# Sequence variants of a minibinder against histidine triad nucleotide binding protein

Target, histidine triad nucleotide binding protein: MRNTPNPCPFCAKIEDGTAEYVPVYNAVHFVPLNPVTEGHRLFVPDWHARHPNATATSEAMGAAVRWAASHLPDDAEYNLITSNGAAATQTVEHLHVHLVPRRPGDGLLLPWGGPR

Starting binder, 87 residues: SLKKILKKEFKKFVKENKIPKKNQEDLKKRSQRFFNWLKRYFKKNPEISEKEREEILLFILGNFFAGFPLQIVDDPEYSKIYKKANQ

Computed backbone of the complex, before any changes:
């Protein structure tokens, strides 16, 4: 892994004060730079945590679950995805959980199959 | 004031949980960011009274701080405390 000084874009988002907290969690959320579906959000720990990290993953995932329960319709369909490592396509080291709203025919692939 | 409450609760938490000094500055910065976010929330919701704002802050801070010890369990000094708590 190449060393500094490549700044973390998620730390920058946290430090500029524009990211939103999920109350009671040590996690913030915001819209990613290139959303793949309408409503795509990232949930990240509010410190620079990297996989593997059970505590950080639990904070970010818990925040995502709580946020979804509070802000999405009862019939909302979505994936919650966190990727550990390059083989899982992780590109940003700051641990993050994707909330990806899903719709019939949206064309997004999952590891176990093609689009429906 | 809300900021006075934040400072008091931070000091109390650090003392009661024996948070190592090297970890305190990070927790303080994150608590200040959280506090700034909460102030924006209160500005968007002006119907919330000052008394209610204090109650909300105290409740949420307790939960926000409670997540921190597990984040530093790998610290050699702090892992001793964690190990005792899990006996």
């Amino acid at each position: 892994m190449r060393n500094t000084p490549n700044p973390c874009p998620f730390c920058a988002k946290i430090e500029d004060g524009t990211a939103e907290y999920v109350p009671v969690y040590n996690a913030v959320h915001f819209v990613p730079l290139n959303p793949v579906t309408e409503g795509h959000r990232l949930f990240v720990p509010d410190w620079h945590a990297r996989h593997p990290n059970a505590t950080a993953t639990s904070e970010a995932m818990g925040a995502a679950v709580r946020w979804a329960a509070s802000h999405l319709p009862d019939d909302a369909e979505y994936n919650l995805i966190t990727s550990n490592g390059a083989a899982a396509t992780q590109t940003v080291e700051h641990l993050h959980v994707h909330l990806v709203p899903r719709r019939p025919g949206d064309g997004l692939l999952l590891p176990w199959g093609g689009p429906r | 004031s809300l900021k006075k409450i934040l400072k008091k609760e931070f000091k109390k938490f650090v003392k009661e949980n024996k948070i190592p000094k090297k970890n305190q500055e990070d927790l303080k910065k994150r608590s200040q960011r959280f506090f700034n976010w909460l102030k924006r929330y209160f500005k968007k919701n002006p119907e919330i009274s000052e008394k209610e704002r204090e109650e909300i802050l105290l409740f949420i801070l307790g939960n926000f701080f409670a997540g921190f010890p597990l984040q530093i369990v790998d610290d050699p000094e702090y892992s001793k405390i964690y190990k005792k708590a899990n006996q």

Helices 2 and 3 of the starting binder lay across a site formed largely by target loops, including Gly17, the stretch from Glu20 to Asn26, Asp46 and Trp47. The target's helices contributed Ile14 and Thr55. All structures and binding effects described here, however plausible, were computed rather than measured. Each design was built on the best design so far, and mutations were carried forward only where stated.

1. Binder Tyr41, which had no stable target contact, was mutated to Gln, and Leu70, which rested against target Thr55 and formed a backbone hydrogen bond to it, to Ser. Once these mutations were made, the predicted interaction was strengthened, and both were carried forward. Ser70 kept the hydrogen bond and Gln41 grazed target Glu20. The leucine side chain thus seemed dispensable, although neither mutation could be credited alone.

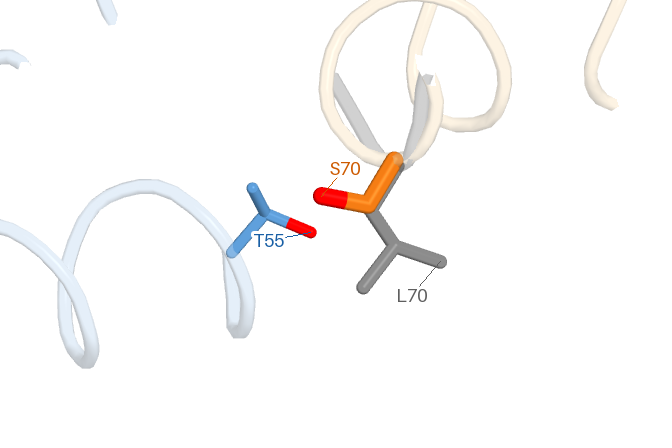
Leu70 to Ser beside target Thr55, with the old side chain gray, the new one orange and the target blue. In every panel, a dashed line is a polar contact in that particular model; the description keeps to bonds found in a majority of the models.

2. Binder Arg33 and Gln71 were both mutated to Tyr. Arg33 had touched target Ile14 and Glu15, while Gln71 had hydrogen-bonded to target Asn26 and touched Trp47 and Thr55. These changes greatly decreased the binder's predicted affinity, and no reliable complex was obtained. Rigid rings may have fitted poorly where flexible polar side chains had been.

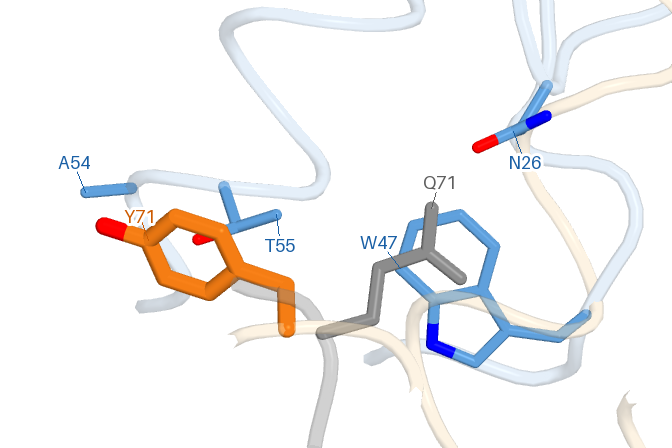
Gln71 to Tyr, overlaid on the earlier pose, with target Asn26, Trp47 and Thr55.

3. Binder Ser70, whose backbone hydrogen-bonded to target Thr55, was mutated to Asn. In the presence of this mutation, modelled binding appeared unaffected, and Ser was retained. Asn70 made the same bond, presumably because a main-chain interaction depends little on which small polar side chain is attached.

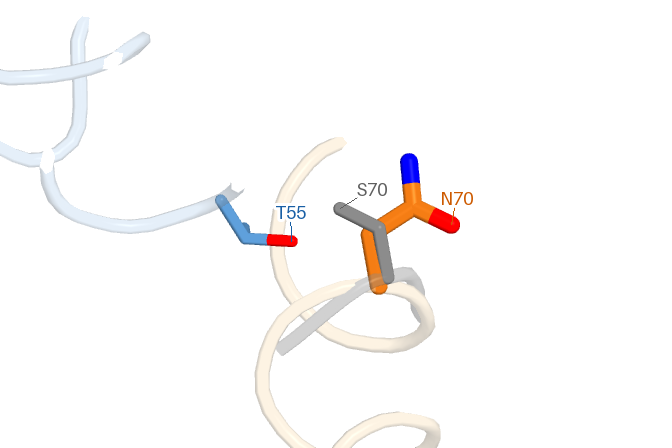
Ser70 to Asn beside target Thr55.

4. Binder Lys3, without a lasting target contact in helix 1, was mutated to Arg, and Phe34, which met target Tyr21 from helix 2, to Leu. This binder was predicted to outbind the best design so far and replaced it. Arg3 made no stable contact, and Leu34 still met Tyr21. Binder Arg33 now also reached Tyr21, and binder Ile60 reached target Pro23. The smaller leucine may have let its neighbors settle closer, though it was not tested alone.

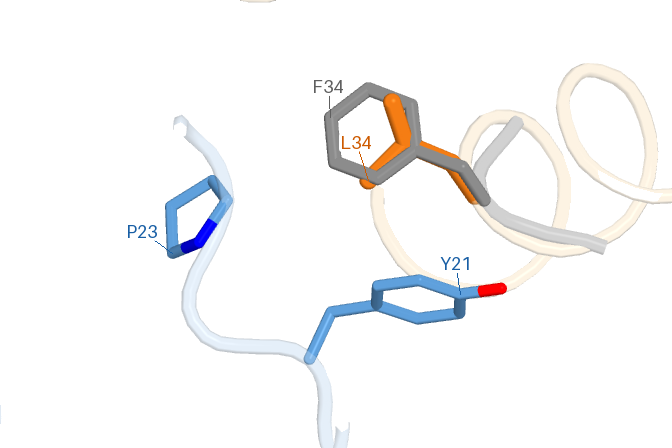
Phe34 to Leu with target Tyr21 and Pro23.

5. Binder Leu34, adjoining target Tyr21, was mutated to Ile, and Arg40, hydrogen-bonded to the backbone of target Gly17, to Asp. After these mutations, the binder was expected to bind far more loosely and could not be placed with confidence. Aspartate cannot replace arginine as a hydrogen-bond donor and may have been repelled by nearby target Glu20; the β-branched isoleucine may also have fitted poorly.

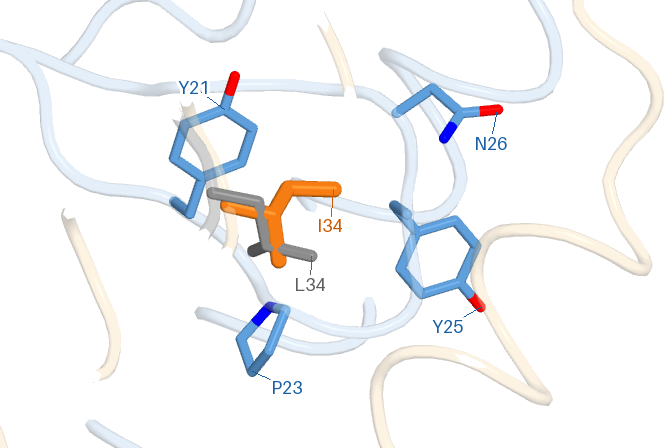
Leu34 to Ile, overlaid on the earlier pose, with target Tyr21 and Pro23.

6. Binder Arg33, lying against target Ile14 and Tyr21, was mutated to Ala, and Phe68, against target Asn26, to Ile. Once both were made, the computed interaction was severely undermined, leaving the binding mode uncertain. Alanine lacks arginine's long aliphatic stem, so lost packing was a plausible cause, as was removal of the ring at 68.

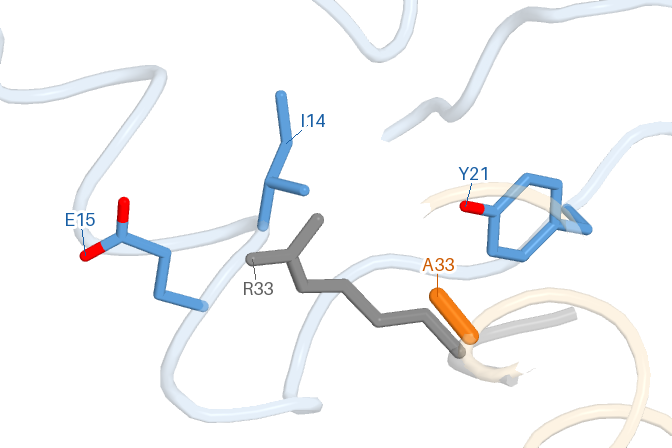
Arg33 to Ala, overlaid on the earlier pose, with target Ile14, Glu15 and Tyr21.

7. Binder Asn63, which contacted target Val24 from helix 3, was mutated to Gly. The change did not appreciably alter predicted affinity and was not kept. Gly63 only brushed Val24. Binder Phe64 lost contact with target Tyr21 and Tyr25 but gained a hydrogen bond between its backbone and that of Val24, which may have offset the losses.

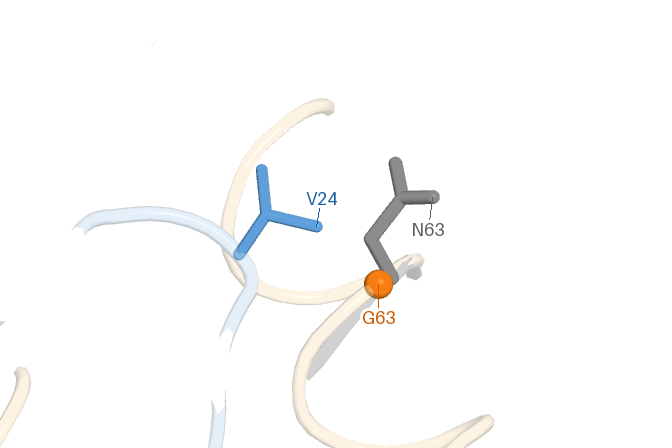
Asn63 to Gly beside target Val24.

8. Binder Phe59, also against target Val24, was mutated to Tyr. With tyrosine present, modelled binding appeared unchanged, and Phe stayed. The new ring still met Val24, suggesting that the added hydroxyl contributed little to this nonpolar contact.

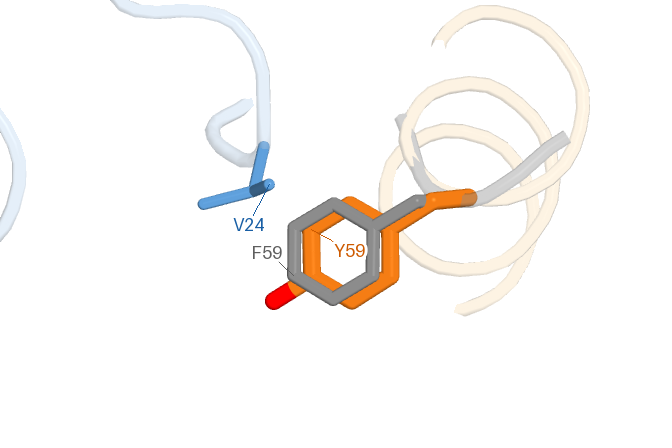
Phe59 to Tyr beside target Val24.

9. Binder Trp37 was mutated to Ile, Phe64 to Trp, Ser70 to Glu and Gln71 to Tyr. Trp37 had hydrogen-bonded to target Glu20 and covered Tyr21 and Pro23, while Phe64 had lain against target Tyr21, Tyr25 and Asn26. Ser70 had engaged target Thr55, and Gln71 target Asn26 and Trp47. This binder was predicted to underperform the best design so far by a wide margin, and its placement was unreliable. Losing the indole's broad face and donor group may have contributed, but the effects could not be separated.

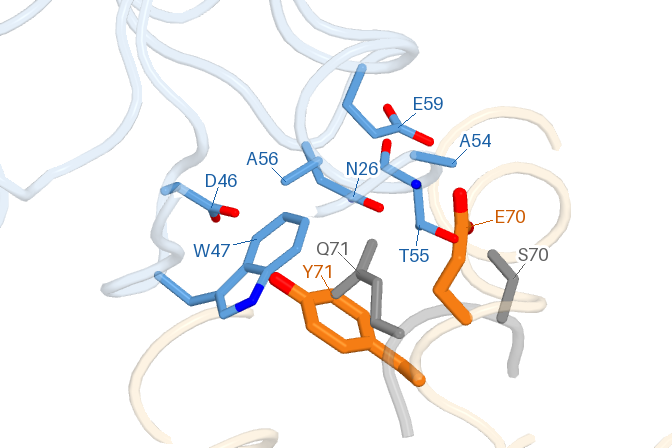
Gln71 to Tyr and Ser70 to Glu, overlaid on the earlier pose, with target Asn26, Trp47, Thr55 and Glu59.

10. Binder Arg33, touching target Ile14 and Tyr21, was mutated to Asn, and Phe64, touching target Tyr21, Tyr25 and Asn26, to Arg. Afterward, the binder was expected to bind much more loosely. Asn33 contacted target Ile14 and Glu15, and Arg64 formed a hydrogen bond to target Asn26 and a salt bridge with Asp46. Neither reached the tyrosines, and binder Gln71 lost its bond to Asn26. The new polar interactions apparently could not make up for these losses.

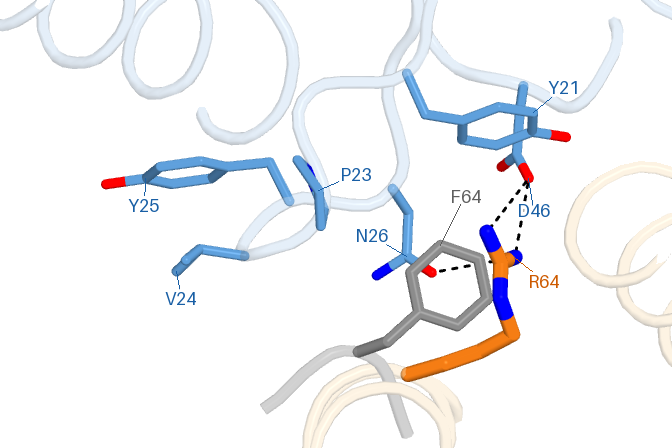
Phe64 to Arg with target Tyr21, Tyr25, Asn26 and Asp46.

11. Binder Lys8, which had no persistent target contact, was mutated to Glu, and Asn63, next to target Val24, to Ile. Once these mutations were made, the predicted interaction was greatly undermined, and no dependable arrangement emerged. A β-branched residue may have crowded Val24, although the charge reversal in helix 1 could also have mattered.

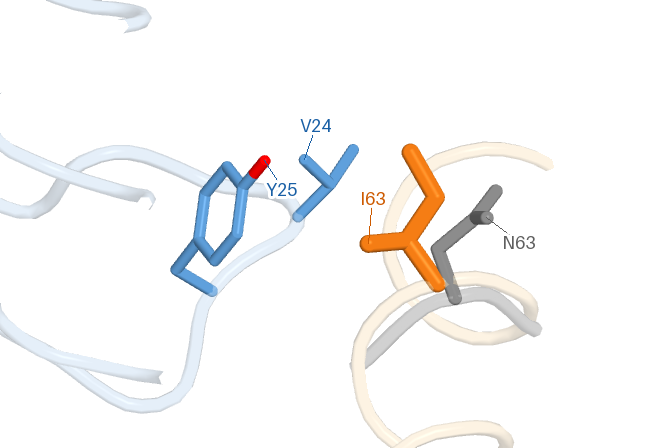
Asn63 to Ile, overlaid on the earlier pose, with target Val24 and Tyr25.

12. Binder Arg30 was mutated to Met, Trp37 to Phe, Phe64 to Trp and Ser70 to Gln. Arg30 had formed a salt bridge with target Asp46 and leaned on Trp47; the others had the contacts given for design 9. Together, the changes sharply decreased computed affinity and left the complex poorly defined. Methionine cannot form the salt bridge, nor phenylalanine the hydrogen bond to target Glu20, and tryptophan may have been too large at 64.

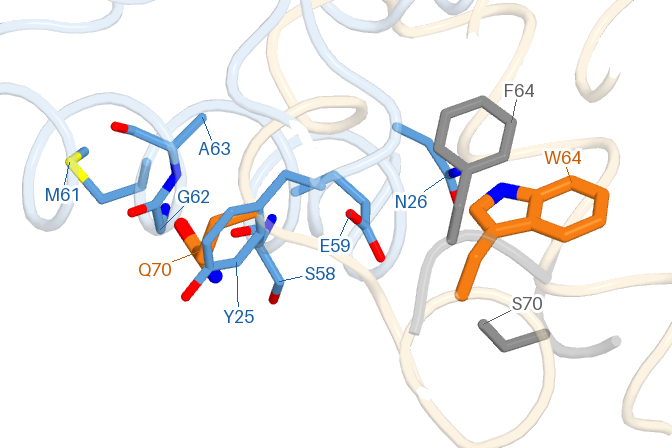
Phe64 to Trp and Ser70 to Gln, overlaid on the earlier pose, with target Tyr25, Asn26 and Glu59.

13. Binder Asn23 was mutated to Leu, Arg53 to Gln, Asn63 to Ala and Pro69 to Lys. Only Asn63 had consistently touched the target, at Val24. In the presence of these mutations, modelled binding appeared enhanced, and all were carried forward. Ala63 still met Val24, and the others made no stable contact. Binder Asp74 and Asp75 gained hydrogen bonds to target Thr55 and Trp47, respectively, whereas binder Arg40 and Gln71 lost theirs and Phe64 left target Tyr25. Alanine and leucine favor helices and may have steadied the binder, but no mutation was isolated.

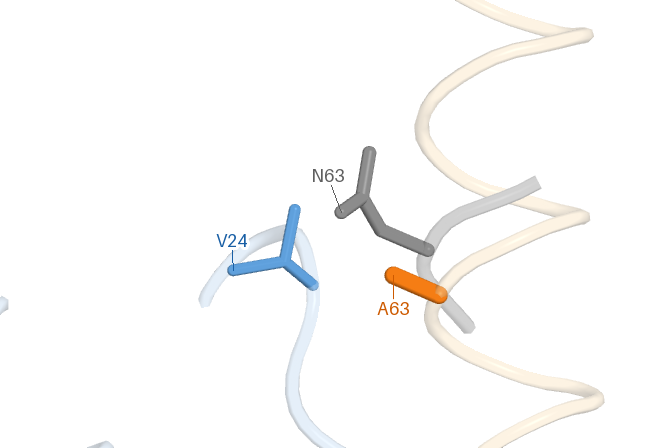
Asn63 to Ala beside target Val24.

14. Binder Lys69, which had no lasting target contact, was mutated back to Pro. This binder was predicted to outbind the best design so far and succeeded it. Pro69 likewise made no stable contact, yet binder Arg40, Phe64 and Gln71 regained their interactions with target Gly17, Tyr25 and Asn26, respectively. Proline probably acted indirectly, its constrained backbone helping to position the contacting residues.

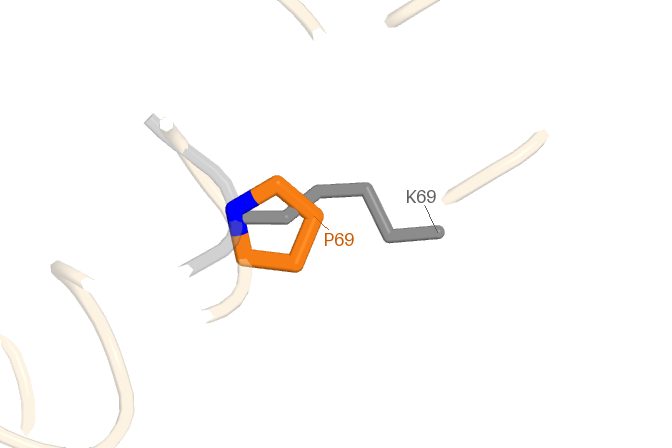
Lys69 to Pro, with no target residue near enough to be drawn.

15. Binder Lys11, lacking a stable target contact, was mutated to Asp, and Ala63, against target Val24, to Ile. After these mutations, the binder was expected to bind more loosely. Ile63 touched Val24, but binder Phe59 no longer did, and binder Arg33 and Phe64 both left target Tyr21. Isoleucine may have propped the surfaces apart, although, as in design 11, a charge reversal accompanied it.

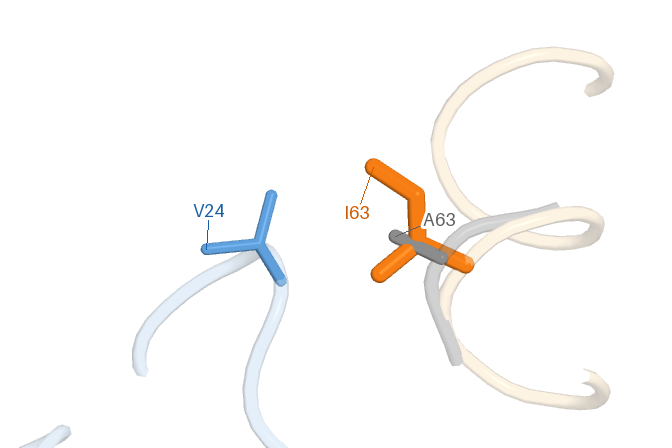
Ala63 to Ile beside target Val24.

16. Binder Asp26 and Leu34 were mutated to Pro, Phe59 to Asp and Phe68 to Trp. Leu34 and Phe59 had rested on target Tyr21 and Val24, while Asp26 and Phe68 had grazed target Arg2 and Asn26, respectively. Once the mutations were made, the predicted interaction was severely undermined. The binder shifted: Pro34 still met Tyr21, but Asp59 scarcely reached Val24, Pro26 and Trp68 made no lasting contact, and Arg30 lost target Asp46 and Trp47. The prolines probably distorted helix 2, and a carboxylate likely suited valine poorly.

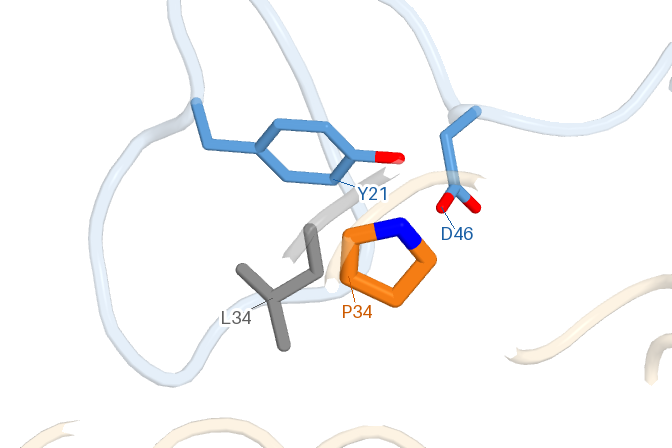
Leu34 to Pro with target Tyr21 and Asp46.

17. Binder Trp37, which engaged target Glu20, Tyr21 and Pro23, and Phe59, which touched target Val24, were both mutated to Leu. The changes greatly decreased predicted affinity, and no trustworthy complex resulted. Leucine offers less surface than either ring and no side-chain donor for Glu20, which may explain the decline.

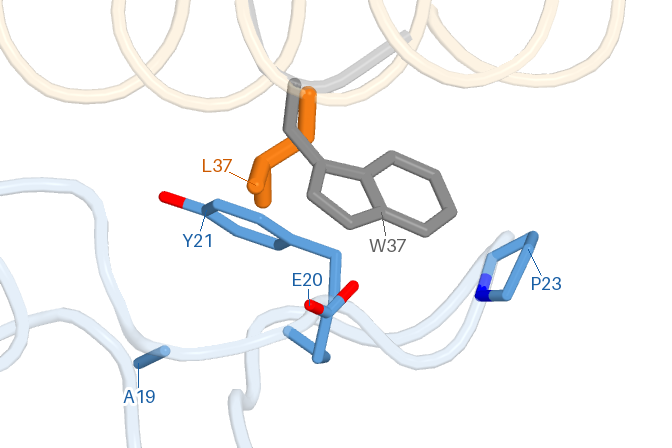
Trp37 to Leu, overlaid on the earlier pose, with target Glu20, Tyr21 and Pro23.

Design 14 was the best overall and was predicted to bind far better than the start. It carried Lys3 to Arg, Asn23 to Leu, Phe34 to Leu, Tyr41 to Gln, Arg53 to Gln, Asn63 to Ala and Leu70 to Ser.

Final binder: SLRKILKKEFKKFVKENKIPKKLQEDLKKRSQRLFNWLKRQFKKNPEISEKEQEEILLFILGAFFAGFPSQIVDDPEYSKIYKKANQ

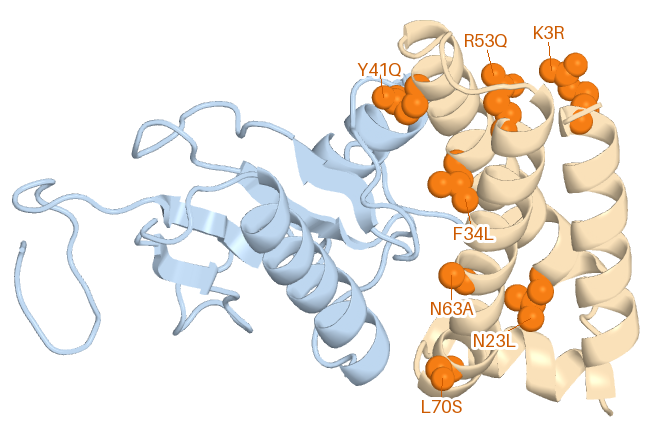
The final complex, with the target pale blue, the binder pale orange and side chains differing from the start as orange spheres.

The predictions favored a binder that covered target Tyr21, Pro23, Val24 and Tyr25 with nonpolar side chains. This meant Trp at binder position 37, also bonding to target Glu20, Phe at 64, Leu at 34, Ile at 60, Phe or Tyr at 59 and a small residue such as Ala at 63. Around this patch, they favored arginines at 30, 33 and 40, facing target Asp46, Glu15 and the Gly17 backbone. Binder Gln71, Asp74 and Asp75 supplied hydrogen bonds to target Asn26, Thr55 and Trp47, and binder Asp75 and Glu77 paired with target Arg2 and Arg50. Ser or Asn sufficed at 70, and Pro was preferred to Lys at 69 despite making no stable contact.

The predictions disfavored designs that replaced binder Arg30, Arg33, Trp37, Arg40, Phe64 or Gln71, placed Ile at 63, or introduced prolines into helix 2. Each of these cautions rested on combined mutations, so the cost of any one alone remained uncertain.